# Nanobody variants against an ArnR1-like winged helix-turn-helix protein

The target was an ArnR1-like winged helix-turn-helix domain-containing protein from a Candidatus Woesearchaeota archaeon.

Target sequence (possibly a single domain): MKEAFKATILEFLLKKNCIGGAHTPLDRVKSCIELHSKQDKKEFEQALDELVKENWVISASKRTGKGTDTHLSLNPRTLNQISEYLRTH

Starting nanobody, numbered sequentially along the chain: QVQLVESGGGLVQAGGSLRLSCGASGTMEDIDNMGWYRQASGKQRELVASIFFLSIPLYADSVKGRFTISRDNAKNTVYLQMNSLKPEDTAVYYCKAVDDTTEDVDRYWGQGTQVTVSS

Here is the predicted structure of the unmutated complex.
């Protein structure tokens, strides 16, 4: 299940062209995937943590007018590894 | 806007199979997530299976190994192959599509199709 969430996050960011300085709110990603159970939410967070630790996904806190929001983008230096991962998963 | 058209529901004996189809129509270019939910009488609607674009599908634990979701992106159509059906699978099955636009995340539901599994 965690590997399915890793693939889904990567595919979302690729499909939406969120690479490098082009990023999207984490809440937007969660809304599109539609996590329902506490277990799925936990596995999603673990998958995201792995992608950030592997330096495939850039996670940054952005100050908005209403608070702080997490944004995600793909690391352009790792696109080949990401593409290979998606081919096998 | 998007309209979802479901088909394939019906009455089947336990152990049998059904294949549900859901086609999306309208002005959508890409639908991000498509899936199937079900609602048994007196229960809350629950996820059965979903598939984001070309990613590995997500399944509820109760249907893993018995149900298979697949997607034809060229037709904006999602399928649910239901094998080894049990009476507990009896429910109204709803198709859902999620479209992430530049402004918002739009969600669309089908009308539902009844699946009844008799023992």
């Amino acid at each position: 299940m965690k590997e399915a969430f890793k693939a889904t996050i990567l595919e979302f960011l690729l499909k939406k062209n969120c690479i490098g300085g082009a990023h999207t709110p984490l809440d937007r990603v969660k809304s599109c995937i539609e996590l329902h159970s506490k277990q799925d939410k936990k596995e999603f967070e673990q998958a995201l943590d792995e992608l950030v630790k592997e330096n495939w996904v850039i996670s940054a806190s952005k100050r908005t007018g209403k608070g702080t929001d997490t944004h995600l983008s793909l690391n352009p230096r790792t696109l080949n590894q990401i593409s290979e991962y998606l081919r096998t998963h | 806007q998007v309209q979802l058209v479901e088909s394939g529901g019906g009455l089947v004996q336990a152990g049998g199979s059904l294949r549900l189809s859901c086609g999306a129509s309208g002005t959508m270019e890409d639908i991000d997530n498509m899936g199937w939910y079900r609602q048994a009488s007196g229960k809350q609607r629950e996820l059965v299976a979903s598939i984001f674009f070309l990613s590995i599908p997500l399944y509820a634990d109760s249907v893993k190994g018995r149900f298979t979701i697949s997607r034809d992106n060229a037709k904006n159509t999602v399928y649910l192959q239901m094998n080894s059906l049990k009476p507990e699978d009896t429910a109204v099955y709803y198709c859902k599509a999620v479209d992430d636009t530049t402004e918002d995340v739009d969600r669309y539901w089908g009308q539902g199709t009844q699946v009844t599994v008799s023992s």

All structures and binding effects described here are computational predictions, with no experimental measurement behind them.

## 1. Leu54Ile

The calculation was indifferent to Leu54Ile in CDR2, so the starting design remained the incumbent. Leucine only grazed the target's Glu11, which suggested that little depended on it. The isoleucine could not be placed reliably.

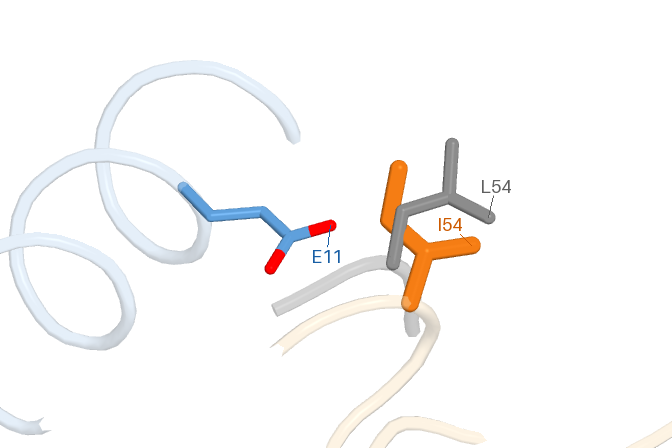
Leu54Ile near Glu11, with the old side chain gray, the new one orange and target residues blue. Each close-up shows one of several predicted models, with close polar atoms joined by dashes; the text counts only contacts that most of the models share.

## 2. Ile56Lys

Ile56Lys, also in CDR2, was neither favored nor disfavored and was not kept. Isoleucine lay against the target's Ala4 and His89, while lysine retained only Ala4. A new hydrogen bond from the binder's Ser55 to target Thr8 may have offset the loss.

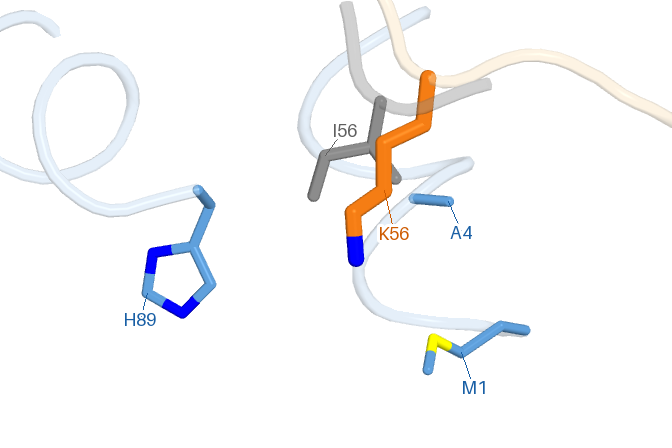
Ile56Lys with target Met1, Ala4 and His89.

## 3. Ile56Leu

The calculation favored Ile56Leu, and this variant became the incumbent. Leucine gave up the target's His89 but rested on Ala4, Phe5 and Thr8 of the N-terminal helix. Branching farther from the backbone than isoleucine, and uncharged unlike lysine, it probably fitted this largely nonpolar patch better than either.

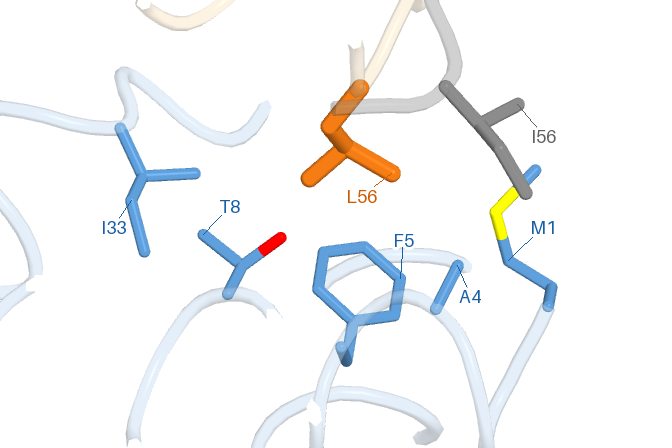
Ile56Leu with target Met1, Ala4, Phe5, Thr8 and Ile33, the old binder superimposed on the new pose.

## 4. Asn33Leu

Asn33Leu in CDR1 was disfavored and dropped. The asparagine had hydrogen-bonded to the backbone of target Cys32 and Ile33, whereas leucine could only lean on Ile33. The binder's Phe52 also lost contact with both residues, although its Ser55 gained a hydrogen bond to target Glu11. Leaving backbone polar groups without a partner was a likely cost.

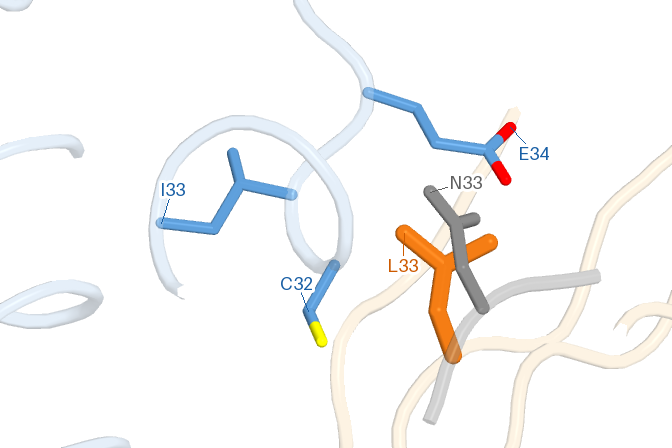
Asn33Leu with target Cys32, Ile33 and Glu34.

## 5. Leu58Phe

Leu58Phe in CDR2 was disfavored by the calculation, and the incumbent stood. Leucine lightly brushed the target's Met1, Phe5, Ile33, Leu35 and Asp40. A ring might seem suited to these mostly hydrophobic neighbors, but its placement was uncertain and the contacts gave no explanation.

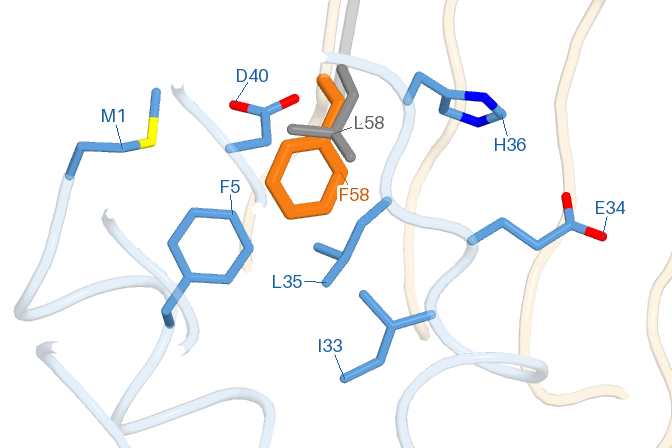
Leu58Phe with target Met1, Phe5, Ile33, Glu34, Leu35, His36 and Asp40.

## 6. Asp100Leu, Thr101Arg and Arg107Tyr

The CDR3 edits Asp100Leu, Thr101Arg and Arg107Tyr were strongly disfavored as a set and discarded. In the incumbent, Asp100 formed salt bridges with target Lys16 and Arg28, the Thr101 backbone hydrogen-bonded to Arg28, and Arg107 paired with target Glu34. None of the replacements had a dependable position. Lost charge pairing was a plausible cause, though no single edit could be blamed.

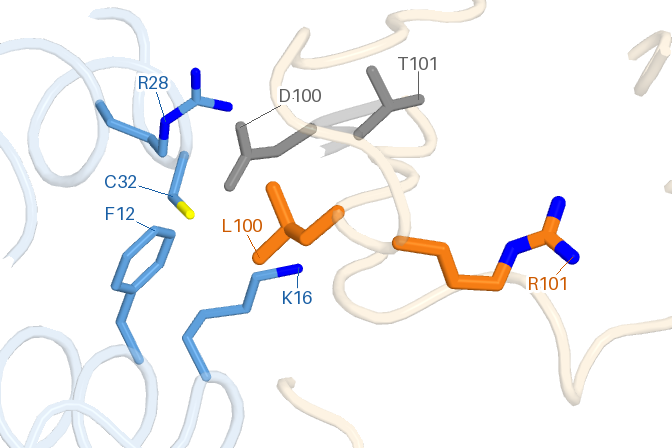
Asp100Leu and Thr101Arg with target Phe12, Lys16, Arg28 and Cys32.

## 7. Asp100Arg

The calculation disfavored Asp100Arg, which was not adopted. Besides its salt bridges, the aspartate touched target Cys32 and made a backbone hydrogen bond to Lys16. The arginine's position was unresolved, but a positive charge would be expected to suit the target's Lys16 and Arg28 poorly.

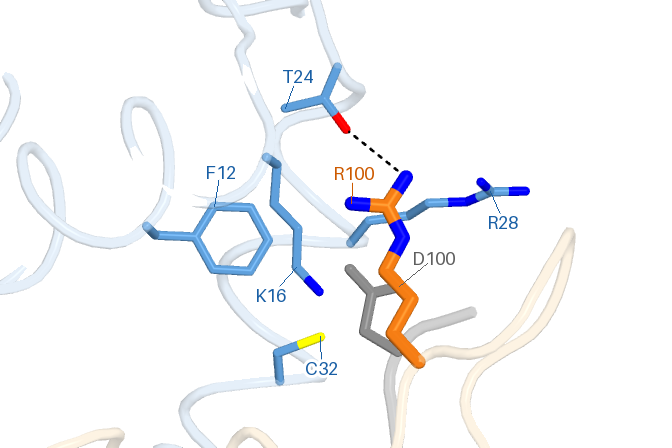
Asp100Arg with target Phe12, Lys16, Thr24, Arg28 and Cys32.

## 8. Glu103Gln

Glu103Gln in CDR3 made no appreciable difference to the calculation and was left out. Both side chains merely skimmed the target's Arg28, so this negative charge appeared dispensable.

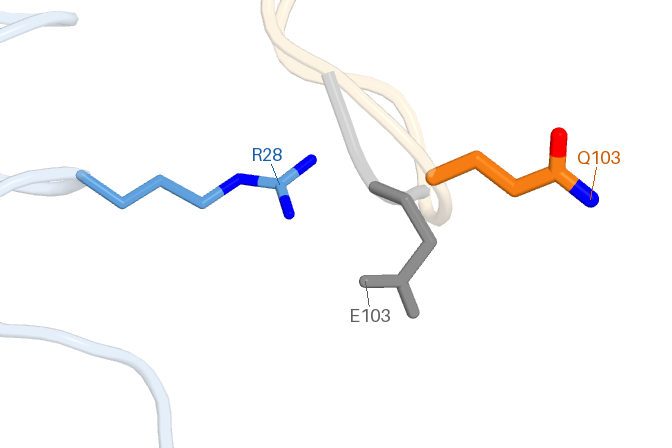
Glu103Gln with target Arg28.

## 9. Asp100Phe

Asp100Phe was strongly disfavored and rejected. The ring had no well-defined placement and could not have replaced the salt bridges to target Lys16 and Arg28. Since a neutral and a positive replacement had each lost ground alone, the aspartate's negative charge probably mattered, perhaps along with its small size.

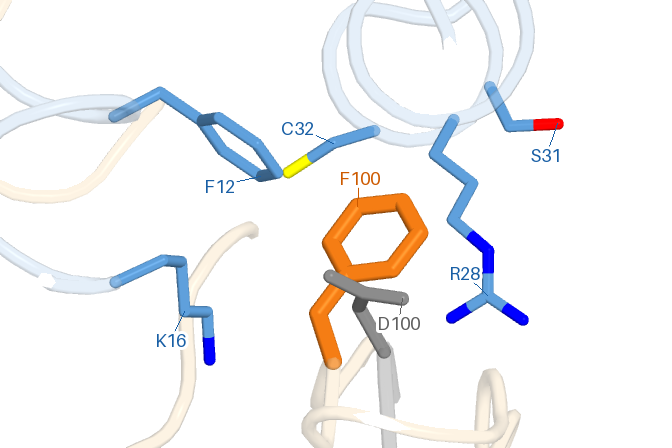
Asp100Phe with target Phe12, Lys16, Arg28, Ser31 and Cys32.

## 10. Asn33Trp and Phe53Trp

Together, Asn33Trp in CDR1 and Phe53Trp in CDR2 were disfavored, and neither was kept. Trp33 still hydrogen-bonded to the target's Ile33 backbone and lay against Ile33 and Glu34, but the bond to Cys32 was gone. Trp53 contacted target Lys15 as phenylalanine had. The binder's Tyr37 lost its hydrogen bond to Glu34, and its Phe52 left Cys32 and Ile33, suggesting that the added bulk disturbed neighboring residues.

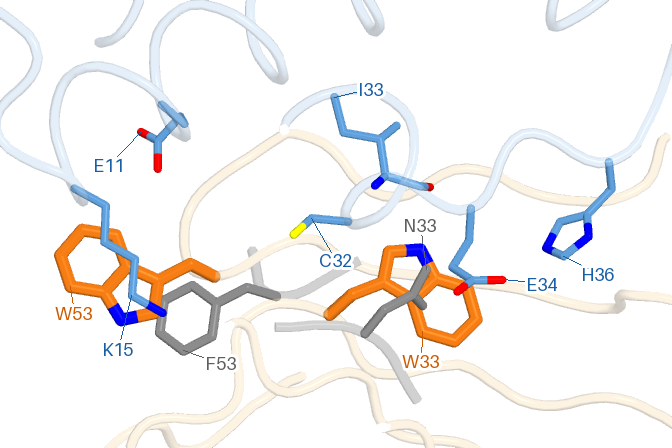
Asn33Trp and Phe53Trp with target Glu11, Lys15, Cys32, Ile33, Glu34 and His36.

## 11. Leu58Ile and Arg107Phe

The calculation disfavored Leu58Ile combined with Arg107Phe, leaving the incumbent in place. Neither new side chain was modelled with certainty. Leu58 had made only light contacts, while Arg107 had a salt bridge to target Glu34 that phenylalanine cannot form. Either edit could have been responsible.

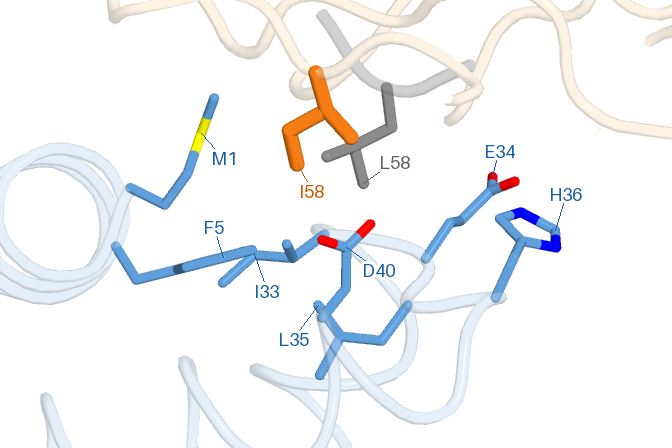
Leu58Ile with target Met1, Phe5, Ile33, Glu34, Leu35, His36 and Asp40.

## 12. Phe52Ile and Phe53Met

Phe52Ile and Phe53Met in CDR2 were strongly favored as a pair and entered the incumbent. Phe52 had covered target Thr8, Phe12, Cys32 and Ile33, of which isoleucine kept only Ile33. Met53 retained the contact with Lys15 and added Phe12.

Elsewhere, the binder's Ile31 gained a backbone hydrogen bond to target Lys15, and its Asp32 and Val98 reached target Cys32. Binder Asn33 lost its bond to Cys32, Tyr37 its bond to Glu34, and Leu56 its contact with Thr8. Slimmer side chains may have let the loops settle better against the helices, but the two contributions were not separated.

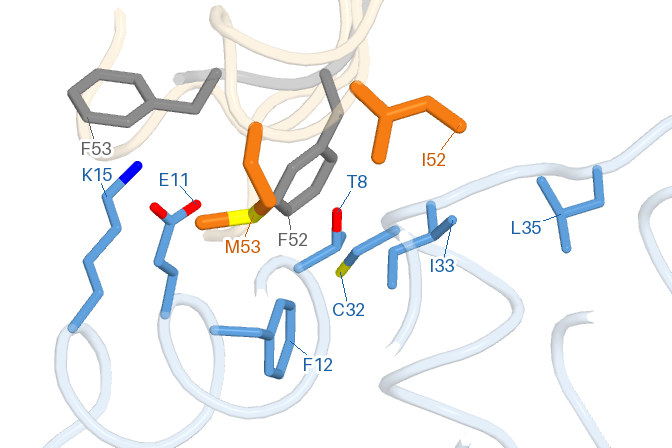
Phe52Ile and Phe53Met with target Thr8, Glu11, Phe12, Lys15, Cys32, Ile33 and Leu35.

## 13. Asn33Leu and Asp104Asn

The variant pairing Asn33Leu with Asp104Asn in CDR3 was strongly disfavored and set aside. Leu33 exchanged the hydrogen bond to the target's Ile33 backbone for nonpolar contact with Ile33 and Glu34, while Asn104 preserved a backbone hydrogen bond to target Arg28. Among other shifts, the binder's Asp32 and Val98 left target Cys32. Variant 4 made Asn33Leu the likelier cause.

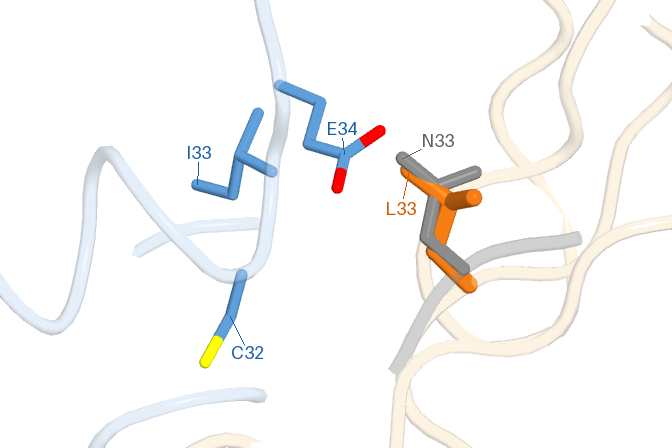
Asn33Leu with target Cys32, Ile33 and Glu34.

## 14. Asp104Gly

Asp104Gly was favored by the calculation and carried forward. The aspartate had bonded to target Arg28 through its backbone, whereas glycine made only glancing contact, so the contacts did not explain the gain. Glycine's conformational freedom may have relieved strain in CDR3.

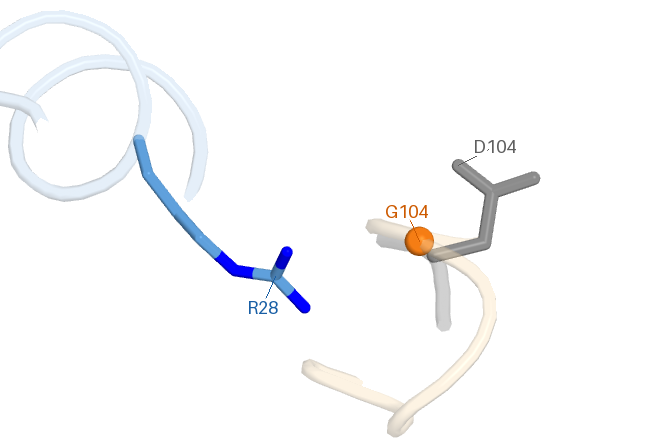
Asp104Gly with target Arg28.

## 15. Leu54Gly, Ser55Arg and Val98Ile

The calculation favored the combination of Leu54Gly, Ser55Arg and Val98Ile, and all three joined the incumbent. Position 54 had no persistent target contact before or after. Ser55 had hardly reached target Glu11, but arginine formed a salt bridge with it, lay along Ala7 and Thr8, and hydrogen-bonded to the His89 backbone. In CDR3, Ile98 contacted target Glu34 where valine had met Cys32.

The binder's Met53, Leu56 and Leu58 gained contact with target Glu11, Thr8 and Asp40, respectively. Its Ile31 and Asp32 lost their polar links to Lys15, and Leu56 left Ala4. Arginine's reach and charge offered the most obvious explanation, although that edit was never tested alone.

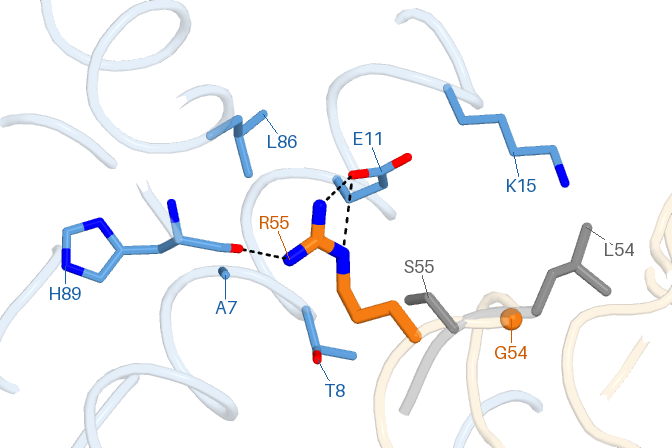
Ser55Arg and Leu54Gly with target Ala7, Thr8, Glu11, Lys15, Leu86 and His89.

## 16. Asn33Leu

On this incumbent, Asn33Leu alone was strongly disfavored and not retained. The hydrogen bond to the target's Ile33 backbone gave way to simple contact with Glu34. The binder's Asp100 gained contact with target Lys16, while its Leu58 left Asp40. The result reinforced the inference that this site called for a small polar side chain.

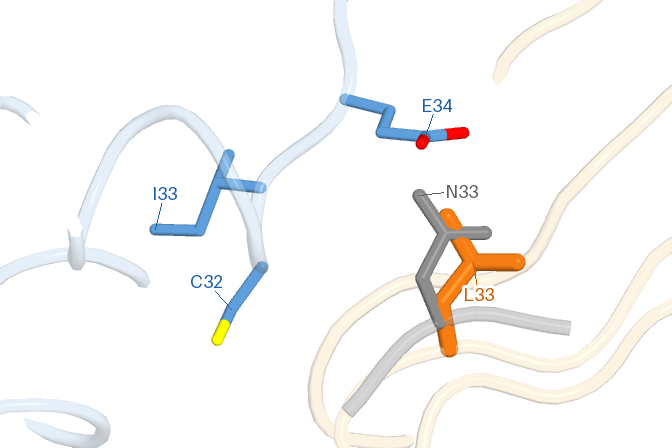
Asn33Leu with target Cys32, Ile33 and Glu34.

## 17. Asn33Leu and Thr102Pro

Asn33Leu with Thr102Pro in CDR3 was strongly disfavored, so the incumbent stayed. Leucine lacked the asparagine's bond to the target backbone and only brushed Cys32, Ile33 and Glu34. Proline, like threonine, scarcely met target Arg28. The binder's Asp30 and Asp32 shifted toward polar contacts with target Lys15, and Asp32 left Phe12 and Cys32. Asn33Leu could have accounted for the outcome by itself.

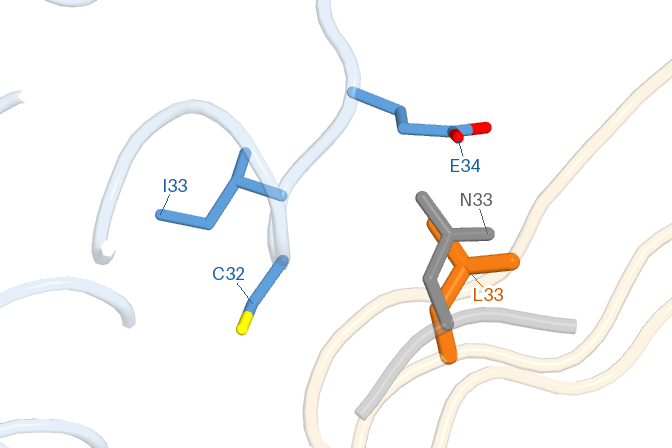
Asn33Leu with target Cys32, Ile33 and Glu34.

## 18. Asp106Leu

With Asp106Leu in CDR3, the calculation showed no clear preference, and the edit was not taken up. Neither side chain made lasting contact with the target, which probably explained the tolerance.

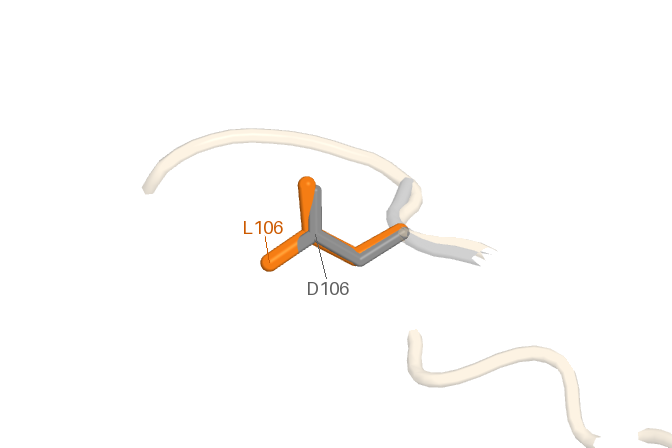
Asp106Leu, with no target residue near enough to draw.

## 19. Ile98His

The calculation strongly disfavored Ile98His, and isoleucine was retained. Histidine kept the contact with target Glu34 and added a hydrogen bond to it, while the binder's Asn33 regained its bond to the Cys32 backbone. However, binder Asp32 lost its salt bridge to target Lys16 and its contacts with Phe12 and Cys32. The ring may have unsettled CDR1 at a cost greater than the new bonds repaid.

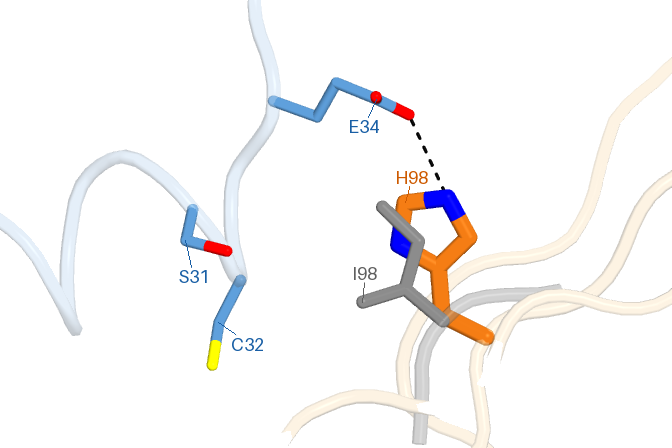
Ile98His with target Ser31, Cys32 and Glu34.

## What the predictions favor against this target

Variant 15 was the best overall, strongly favored over the start and with a confidently predicted interface. It carried Phe52Ile, Phe53Met, Leu54Gly, Ser55Arg, Ile56Leu, Val98Ile and Asp104Gly.

Final nanobody sequence: QVQLVESGGGLVQAGGSLRLSCGASGTMEDIDNMGWYRQASGKQRELVASIIMGRLPLYADSVKGRFTISRDNAKNTVYLQMNSLKPEDTAVYYCKAIDDTTEGVDRYWGQGTQVTVSS

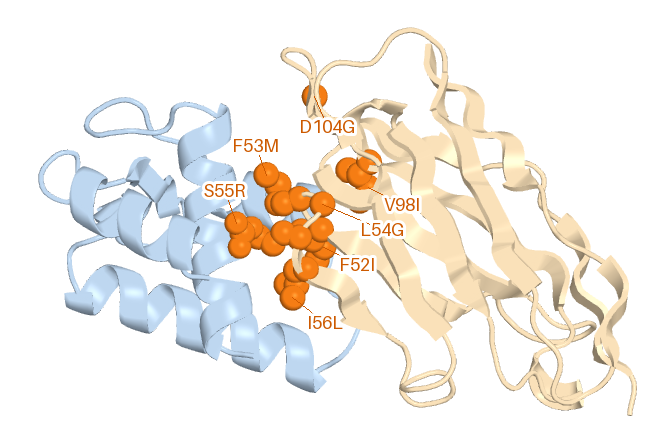
The final complex, with the target pale blue, the binder pale orange and side chains that differ from the start as orange spheres.

Against the target's N-terminal helix and nearby Ile33, the predictions favored nonaromatic hydrophobic side chains in CDR2: leucine at 56, and isoleucine at 52 paired with methionine at 53. Arginine at 55 complemented target Glu11, though it was favored only as part of a combination.

The target's basic Lys15, Lys16 and Arg28 were met by the binder's Asp30, Asp32 and Asp100, with direct evidence for keeping Asp100. Target Glu34 paired with binder Lys96 and Arg107, while framework Tyr37 and Leu47 lay against target His36. None of those four binder residues was edited alone.

The predictions also favored a small hydrogen-bonding asparagine at binder position 33, facing the target backbone, along with leucine at 58, an aliphatic residue at 98 and glycine at 104. Binder positions 54, 103 and 106 tolerated the edits tried. The changes to avoid were large hydrophobic residues at 33, phenylalanine at 58, histidine at 98, loss of the acid at 100 and, less certainly, an aromatic in place of Arg107.